User: The target is a bacterial ester cyclase: MRTFHALTLQPNFRNAGKICFHPIAALGTQGDDMKSAREVVLAWIDALNNRDAEAIAVLCHEDVVNLQMPIGDPSIGRPAMLEHFPRLFNAFPDCRVRSLQLLEDNEWAILEWELTGTWQGMFFGHQPNGHSIKVRGCEIFQVANGMIKSQRGYWDKATWFGQLGIPLE

The starting minibinder is: MILTLEIVDKDGKLLVESDADITVRPLPGGRAYLKATTEDSTYLIFIDQVSPTLLKVEVLRKKKDPTSKWEDAIFKGFVELEEV

Predicted structure:
Amino acid sequence: MRTFHALTLQPNFRNAGKICFHPIAALGTQGDDMKSAREVVLAWIDALNNRDAEAIAVLCHEDVVNLQMPIGDPSIGRPAMLEHFPRLFNAFPDCRVRSLQLLEDNEWAILEWELTGTWQGMFFGHQPNGHSIKVRGCEIFQVANGMIKSQRGYWDKATWFGQLGIPLE
Amino acid sequence: MILTLEIVDKDGKLLVESDADITVRPLPGGRAYLKATTEDSTYLIFIDQVSPTLLKVEVLRKKKDPTSKWEDAIFKGFVELEEV
Repeated sequence: MRTFHALTLQPNFRNAGKICFHPIAALGTQGDDMKSAREVVLAWIDALNNRDAEAIAVLCHEDVVNLQMPIGDPSIGRPAMLEHFPRLFNAFPDCRVRSLQLLEDNEWAILEWELTGTWQGMFFGHQPNGHSIKVRGCEIFQVANGMIKSQRGYWDKATWFGQLGIPLE
Repeated sequence: MILTLEIVDKDGKLLVESDADITVRPLPGGRAYLKATTEDSTYLIFIDQVSPTLLKVEVLRKKKDPTSKWEDAIFKGFVELEEV
């Protein structure tokens, strides 16, 4: 059983409401409004194409694990997602992800994607040169309770970094 | 809209009390988040209603100064709704 804190939202008027917290055990979610893995990935694509890192974070479980295989070290939790996606958007402010294939099996979705963009901001410590990218990859999502619990990206670092003129190290 | 944001820790200590410009975005599966912007910070409040009376809540803060990053959650836990 966990002890919880009060979260209170009050208007700037004398009629205030309060949410009171009690220690309770964790419970499951109801499924009527639950989105399928496919639907969550489609929302993720839309959020990315609007360069909306907050929208991406709200699609994620609080303990989301994002592992991009060419990078190696996982990003864990919503704070990490809120830091990582703006770096991509700053580097490629016109980036677009296109779905080539989207496959679904229960809580799993596999997205074959194509990413395009123009290099206009700092990326992995390198100054931009205005080159364009067109890179394909595969993203494996695990969607639990309508939220992204894990995300693994498989993409060709040699293609992406080669198009930019960046060393592979 | 402008509301007073209050966040209280497990010991009843007031962590945040500030007027905030609050927006709400509904999410699939009975979830929502609130974005609360105060004079010195941005807060993201992720709410997942896990039953009619139970919320799972995470609160993140980023201070507005240029060197700040998104902090680890200042609140993370379950909240039971009460009628007053």

All structures and outcomes here come from computed predictions, not measurements.

Does editing the binder from P to D at position 28 and R to K at position 31 disrupt its association with the target?

Reply: No, predicted association is about the same. D28 adds a salt bridge to target K35, while K31 still touches target M147 but loses arginine's hydrogen bonds to the backbone of target N145 and G146. Gain and loss may cancel. The starting design remains the current lead.

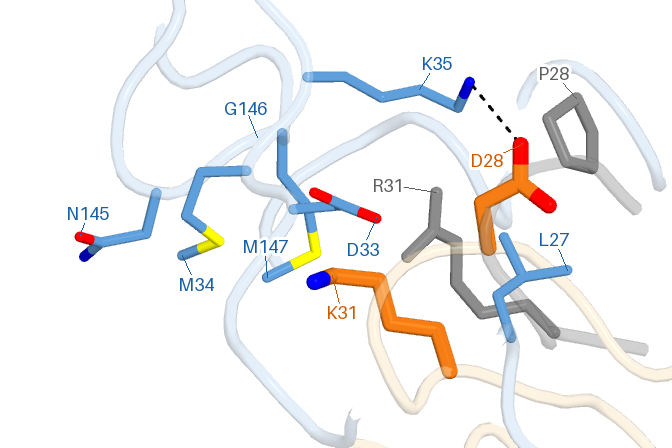
P to D at position 28 and R to K at position 31, with old side chains gray, new ones orange, and target residues including K35 and M147 blue. Only one of the repeated predictions is pictured each time, with dashes for its possible hydrogen bonds; only those that persist from model to model count as bonds in the text.

User: Would F to Y at position 46, with L to N at position 54, outcompete the current lead?

Reply: Plausibly not; they look evenly matched in prediction, so neither edit is kept. The ring at 46 stays against target V58 but trades target A57 and R78 for M147 as the binder resettles. Position 54 only grazes target I24 either way.

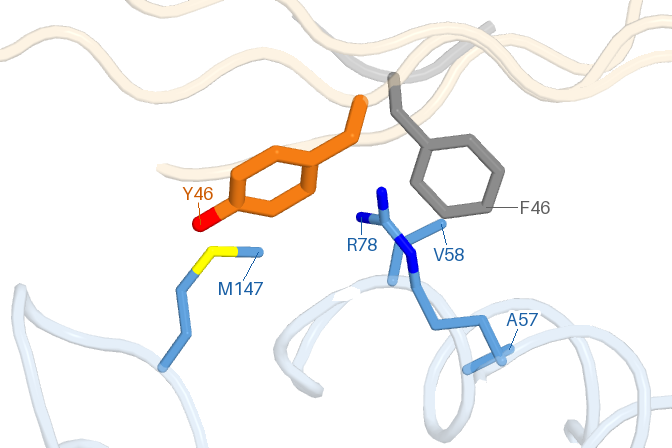
F to Y at position 46, with target A57, V58, R78 and M147.

User: What's the binding outcome of E to D at position 58 plus L to I at position 81?

Reply: No meaningful shift is predicted, and the current lead stands. The shorter acid in strand 5 preserves both the salt bridge to target R78 and the like-charge pairing with target E62. Neither loop residue at 81 makes a steady contact.

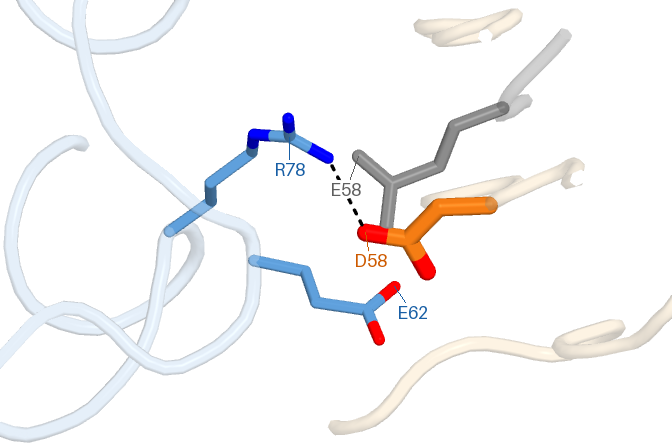
E to D at position 58, with target E62 and R78.

User: Is the variant with S to W at position 51 and W to Y at position 70 predicted to strengthen or weaken binding?

Reply: It is predicted to weaken it, so both edits are dropped. The binder's loop residue W70 lies against target P79, L82 and E83, with a backbone hydrogen bond to E83. The smaller tyrosine retains only L82. Position 51 has no lasting contact either way, so losing the broad ring is the likelier cause, though the edits are not tested separately.

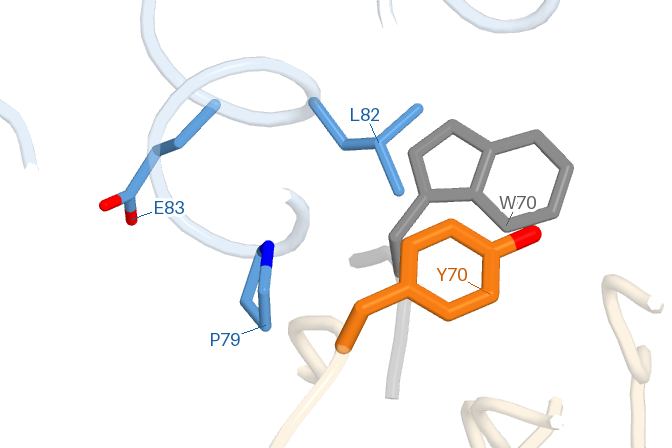
W to Y at position 70, with target P79, L82 and E83.

User: Tag the variant with L to T at position 3 as better, worse or tie.

Reply: Better, by prediction, and it becomes the current lead. This strand 1 position loses its contact with target P11 and finds no steady replacement. The binder repositions, bringing its A32 against target L27 and breaking the salt bridge from its R25 to target D52. These contacts do not readily explain the gain.

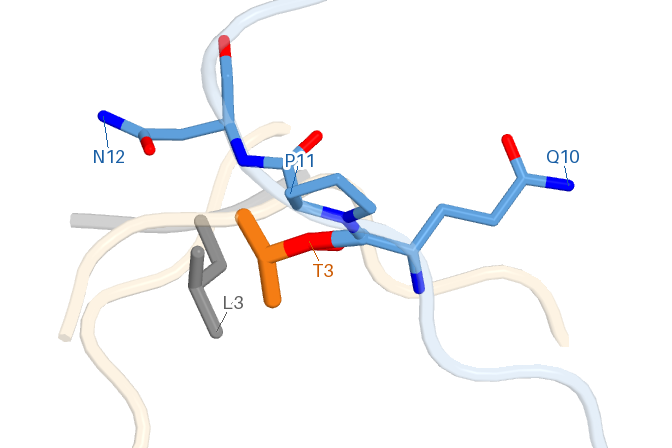
L to T at position 3, with target Q10, P11 and N12.

User: Is the variant with V to A at position 84 worse at binding than the current lead?

Reply: No, it is predicted to be equivalent, and is not kept. The binder's last residue gives up only a faint touch on target H22, while its F75 picks up target I19.

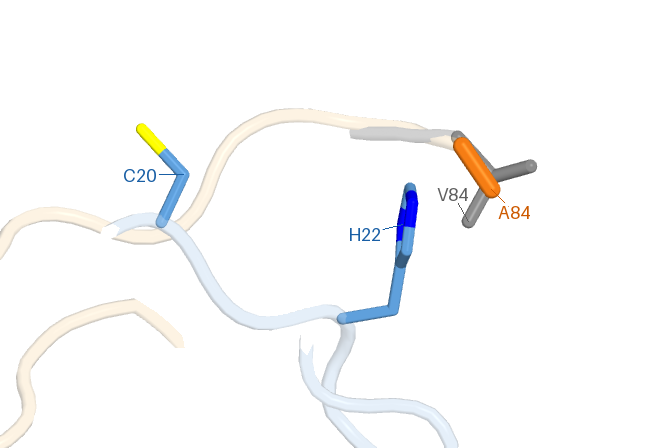
V to A at position 84, with target C20 and H22.

User: Does Q to N at position 49 disrupt association?

Reply: No, modelled association is unaffected, and Q49 stays. Neither amide engages the target steadily from this spot on strand 4, which may be why length matters little.

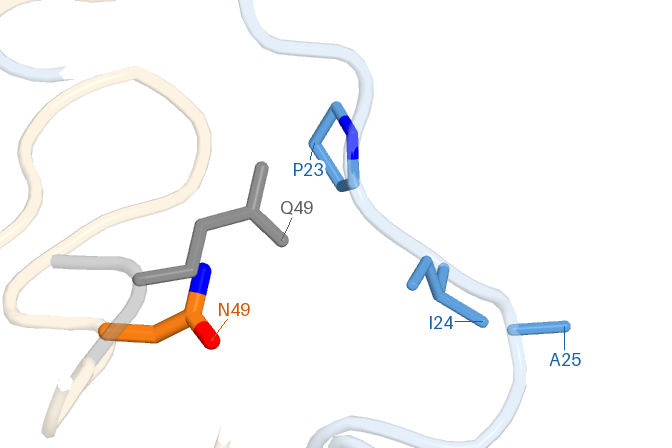
Q to N at position 49, with target P23, I24 and A25.

User: Would the variant with T to Q at position 4 outcompete the current lead?

Reply: Plausibly not; the two are computed to be evenly matched, so T4 remains. Threonine just brushes target R14, and the longer glutamine finds no consistent partner.

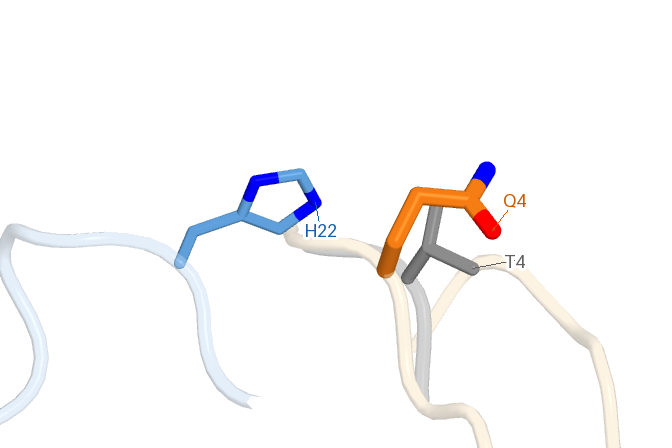
T to Q at position 4, with target H22 and the old binder laid onto the new pose.

User: What's the binding outcome of A to M at position 32?

Reply: No meaningful shift in predicted binding. Methionine keeps alanine's contact with target L27 and also reaches target I24, but the extra hydrophobic contact brings no evident benefit. The edit is set aside.

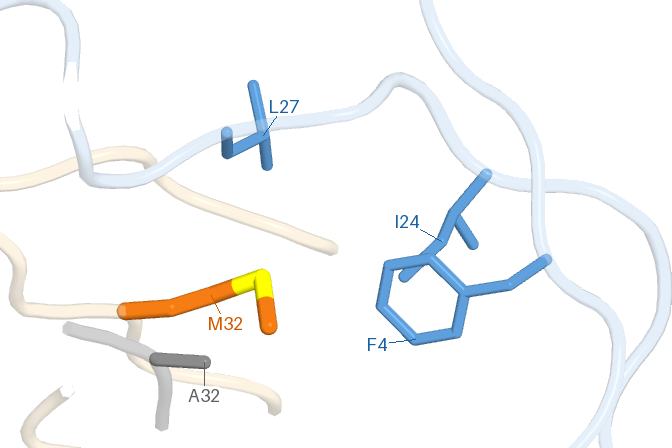
A to M at position 32, with target F4, I24 and L27.

User: Is E to A at position 6 predicted to strengthen or weaken binding?

Reply: Neither; predicted binding stays about the same, and E6 is retained. Glutamate has no steady partner here, and alanine only skims target L7, T8 and L9. Binder A32 meanwhile slips off target L27.

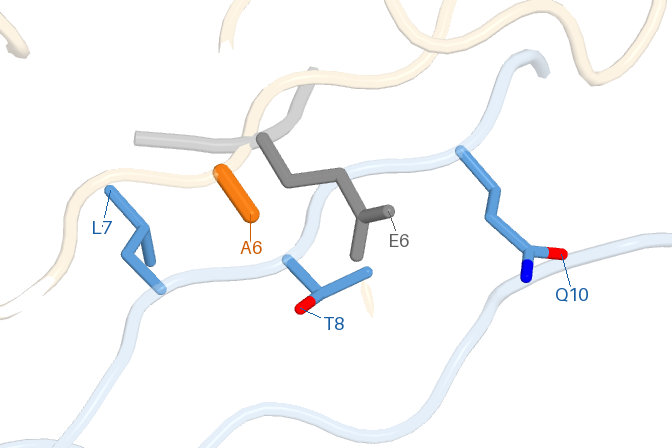
E to A at position 6, with target L7, T8 and Q10.

User: Better, worse or tie for K to H at position 69?

Reply: A predicted tie. Histidine stays against target E83, adds a hydrogen bond to it, and removes lysine's close approach to the positive target R87. That looks favorable, yet yields no clear advantage, so K69 stays.

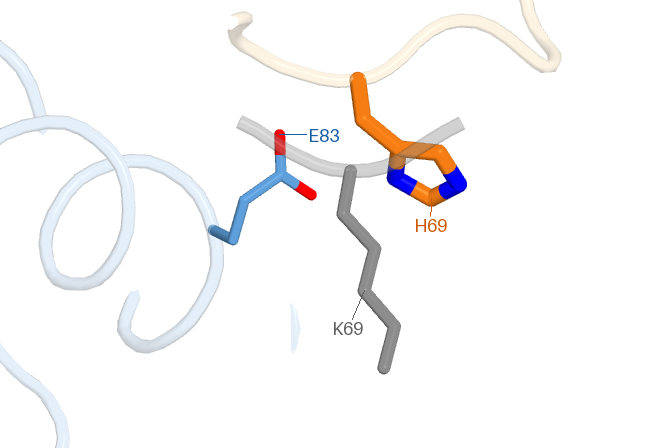
K to H at position 69, with target E83.

User: Is the variant with L to A at position 44 and E to Q at position 58 worse than the current lead?

Reply: No, it is predicted to bind better, and both edits join T3 in the current lead. Glutamine replaces the salt bridge to target R78 with a hydrogen bond and removes a negative charge beside target E62. Relieving that repulsion may help, consistent with the earlier tie when aspartate kept the charge. Alanine loses leucine's contact with target E54 and most of that with L82, while binder R25 gains salt bridges to target D52 and E54. Neither edit can be credited alone.

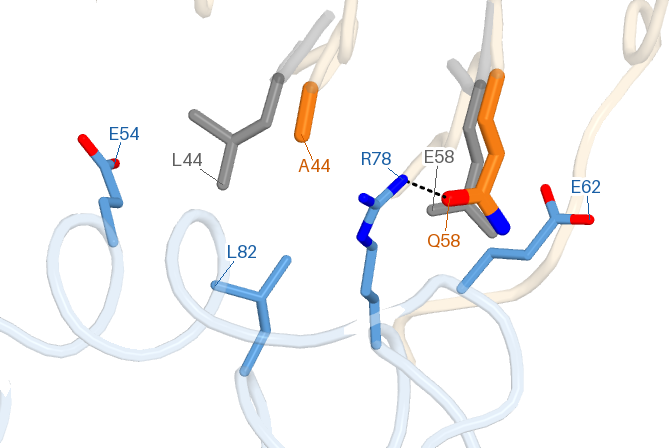
L to A at position 44 and E to Q at position 58, with target E54, E62, R78 and L82.

User: Does K to R at position 76 disrupt association?

Reply: No, association is expected to be unaffected, and the edit is not carried forward. Lysine scarcely reaches target E62, whereas arginine forms salt bridges with target E62 and D63. The contacts leave the tie unexplained.

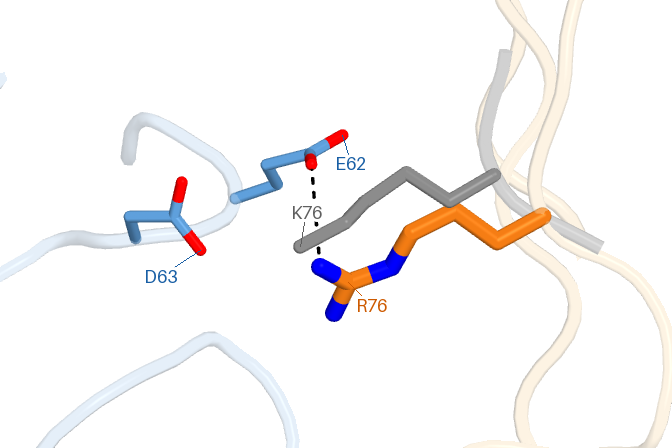
K to R at position 76, with target E62 and D63.

User: Would V to L at position 84 outcompete the current lead?

Reply: Plausibly not; predictions put them level, so V84 stays. Neither side chain holds a target contact, and with alanine also tying, this terminal position appears tolerant.

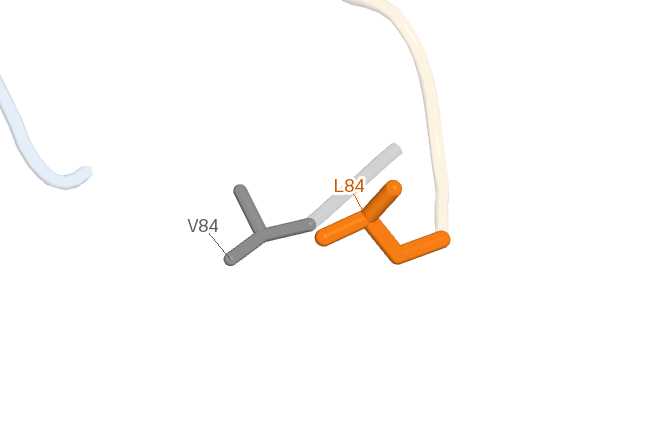
V to L at position 84, with the old binder laid onto the new pose and no target residue near enough to draw.

User: What's the binding outcome of K to R at position 56?

Reply: A predicted improvement, making this variant the current lead. Both residues form a salt bridge from strand 5 to target E62, so the pairing alone does not explain it. The binder's placement changes, and arginine's broader charged group may meet the carboxylate with better geometry.

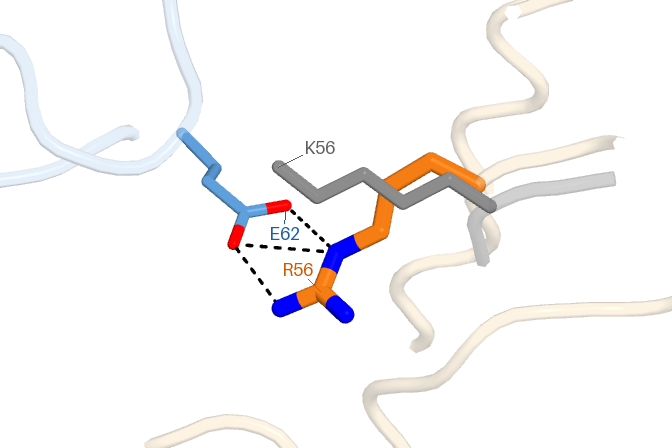
K to R at position 56, with target E62.

User: Is I to L at position 47, with K to Q at position 69, predicted to strengthen or weaken binding?

Reply: Neither; predicted binding is much the same, and neither edit is adopted. Leucine loses isoleucine's contact with target F21, while glutamine rests against target E83 as lysine does. The binder's N-terminal stretch gains contacts with target C20, H22 and P23, but its D48 loses a salt bridge to target R78, so the changes may balance.

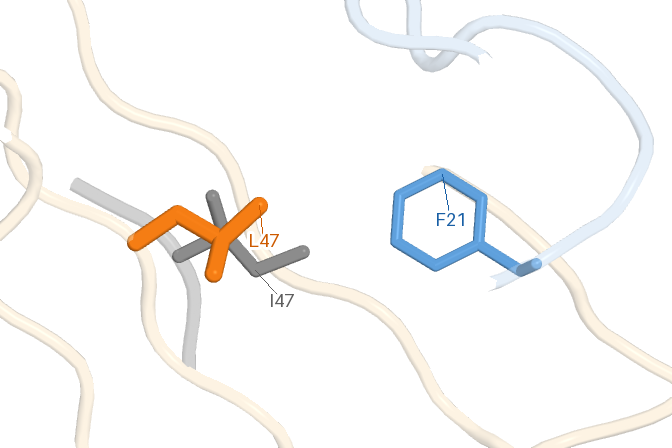
I to L at position 47, with target F21.

User: Which design comes out best overall?

Reply: The one carrying L to T at position 3, L to A at position 44, K to R at position 56 and E to Q at position 58. It is predicted to bind far better than the start, with a confidently modelled interface.

Its sequence is: MITTLEIVDKDGKLLVESDADITVRPLPGGRAYLKATTEDSTYAIFIDQVSPTLLRVQVLRKKKDPTSKWEDAIFKGFVELEEV

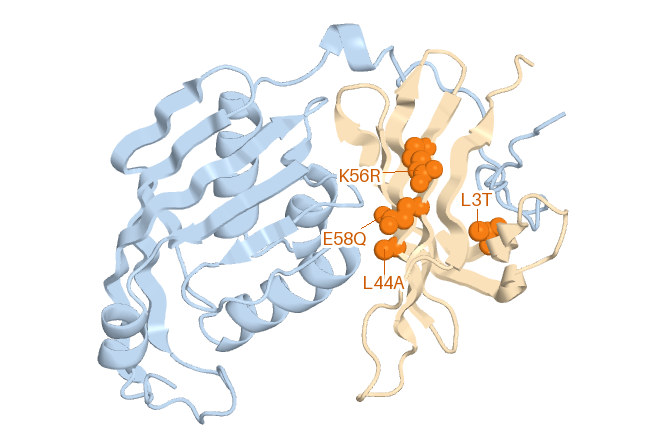
The whole final complex, with the target pale blue, the binder pale orange, and side chains that differ from the start as orange spheres.

User: What does this target want from a binder?

Reply: The predictions favor aromatic and hydrophobic side chains against the target's helices: binder L27, Y33 and F46 around target V58, binder L60 on target R78 and P79, and binder W70 across target P79, L82 and E83. Around these, they favor positive residues facing the target's acids, with binder R25 and K35 at target E54, and arginine over lysine at 56 for target E62. They also prefer threonine at 3, for unclear reasons, and a small residue at 44 together with a neutral amide at 58, which hydrogen bonds to target R78 without repelling E62.

By inference, the things to avoid are an acid at 58 and a smaller ring at 70, at least alongside tryptophan at 51. Added contacts alone are a poor guide, since those at binder positions 32, 69 and 76 leave predicted binding about where it is.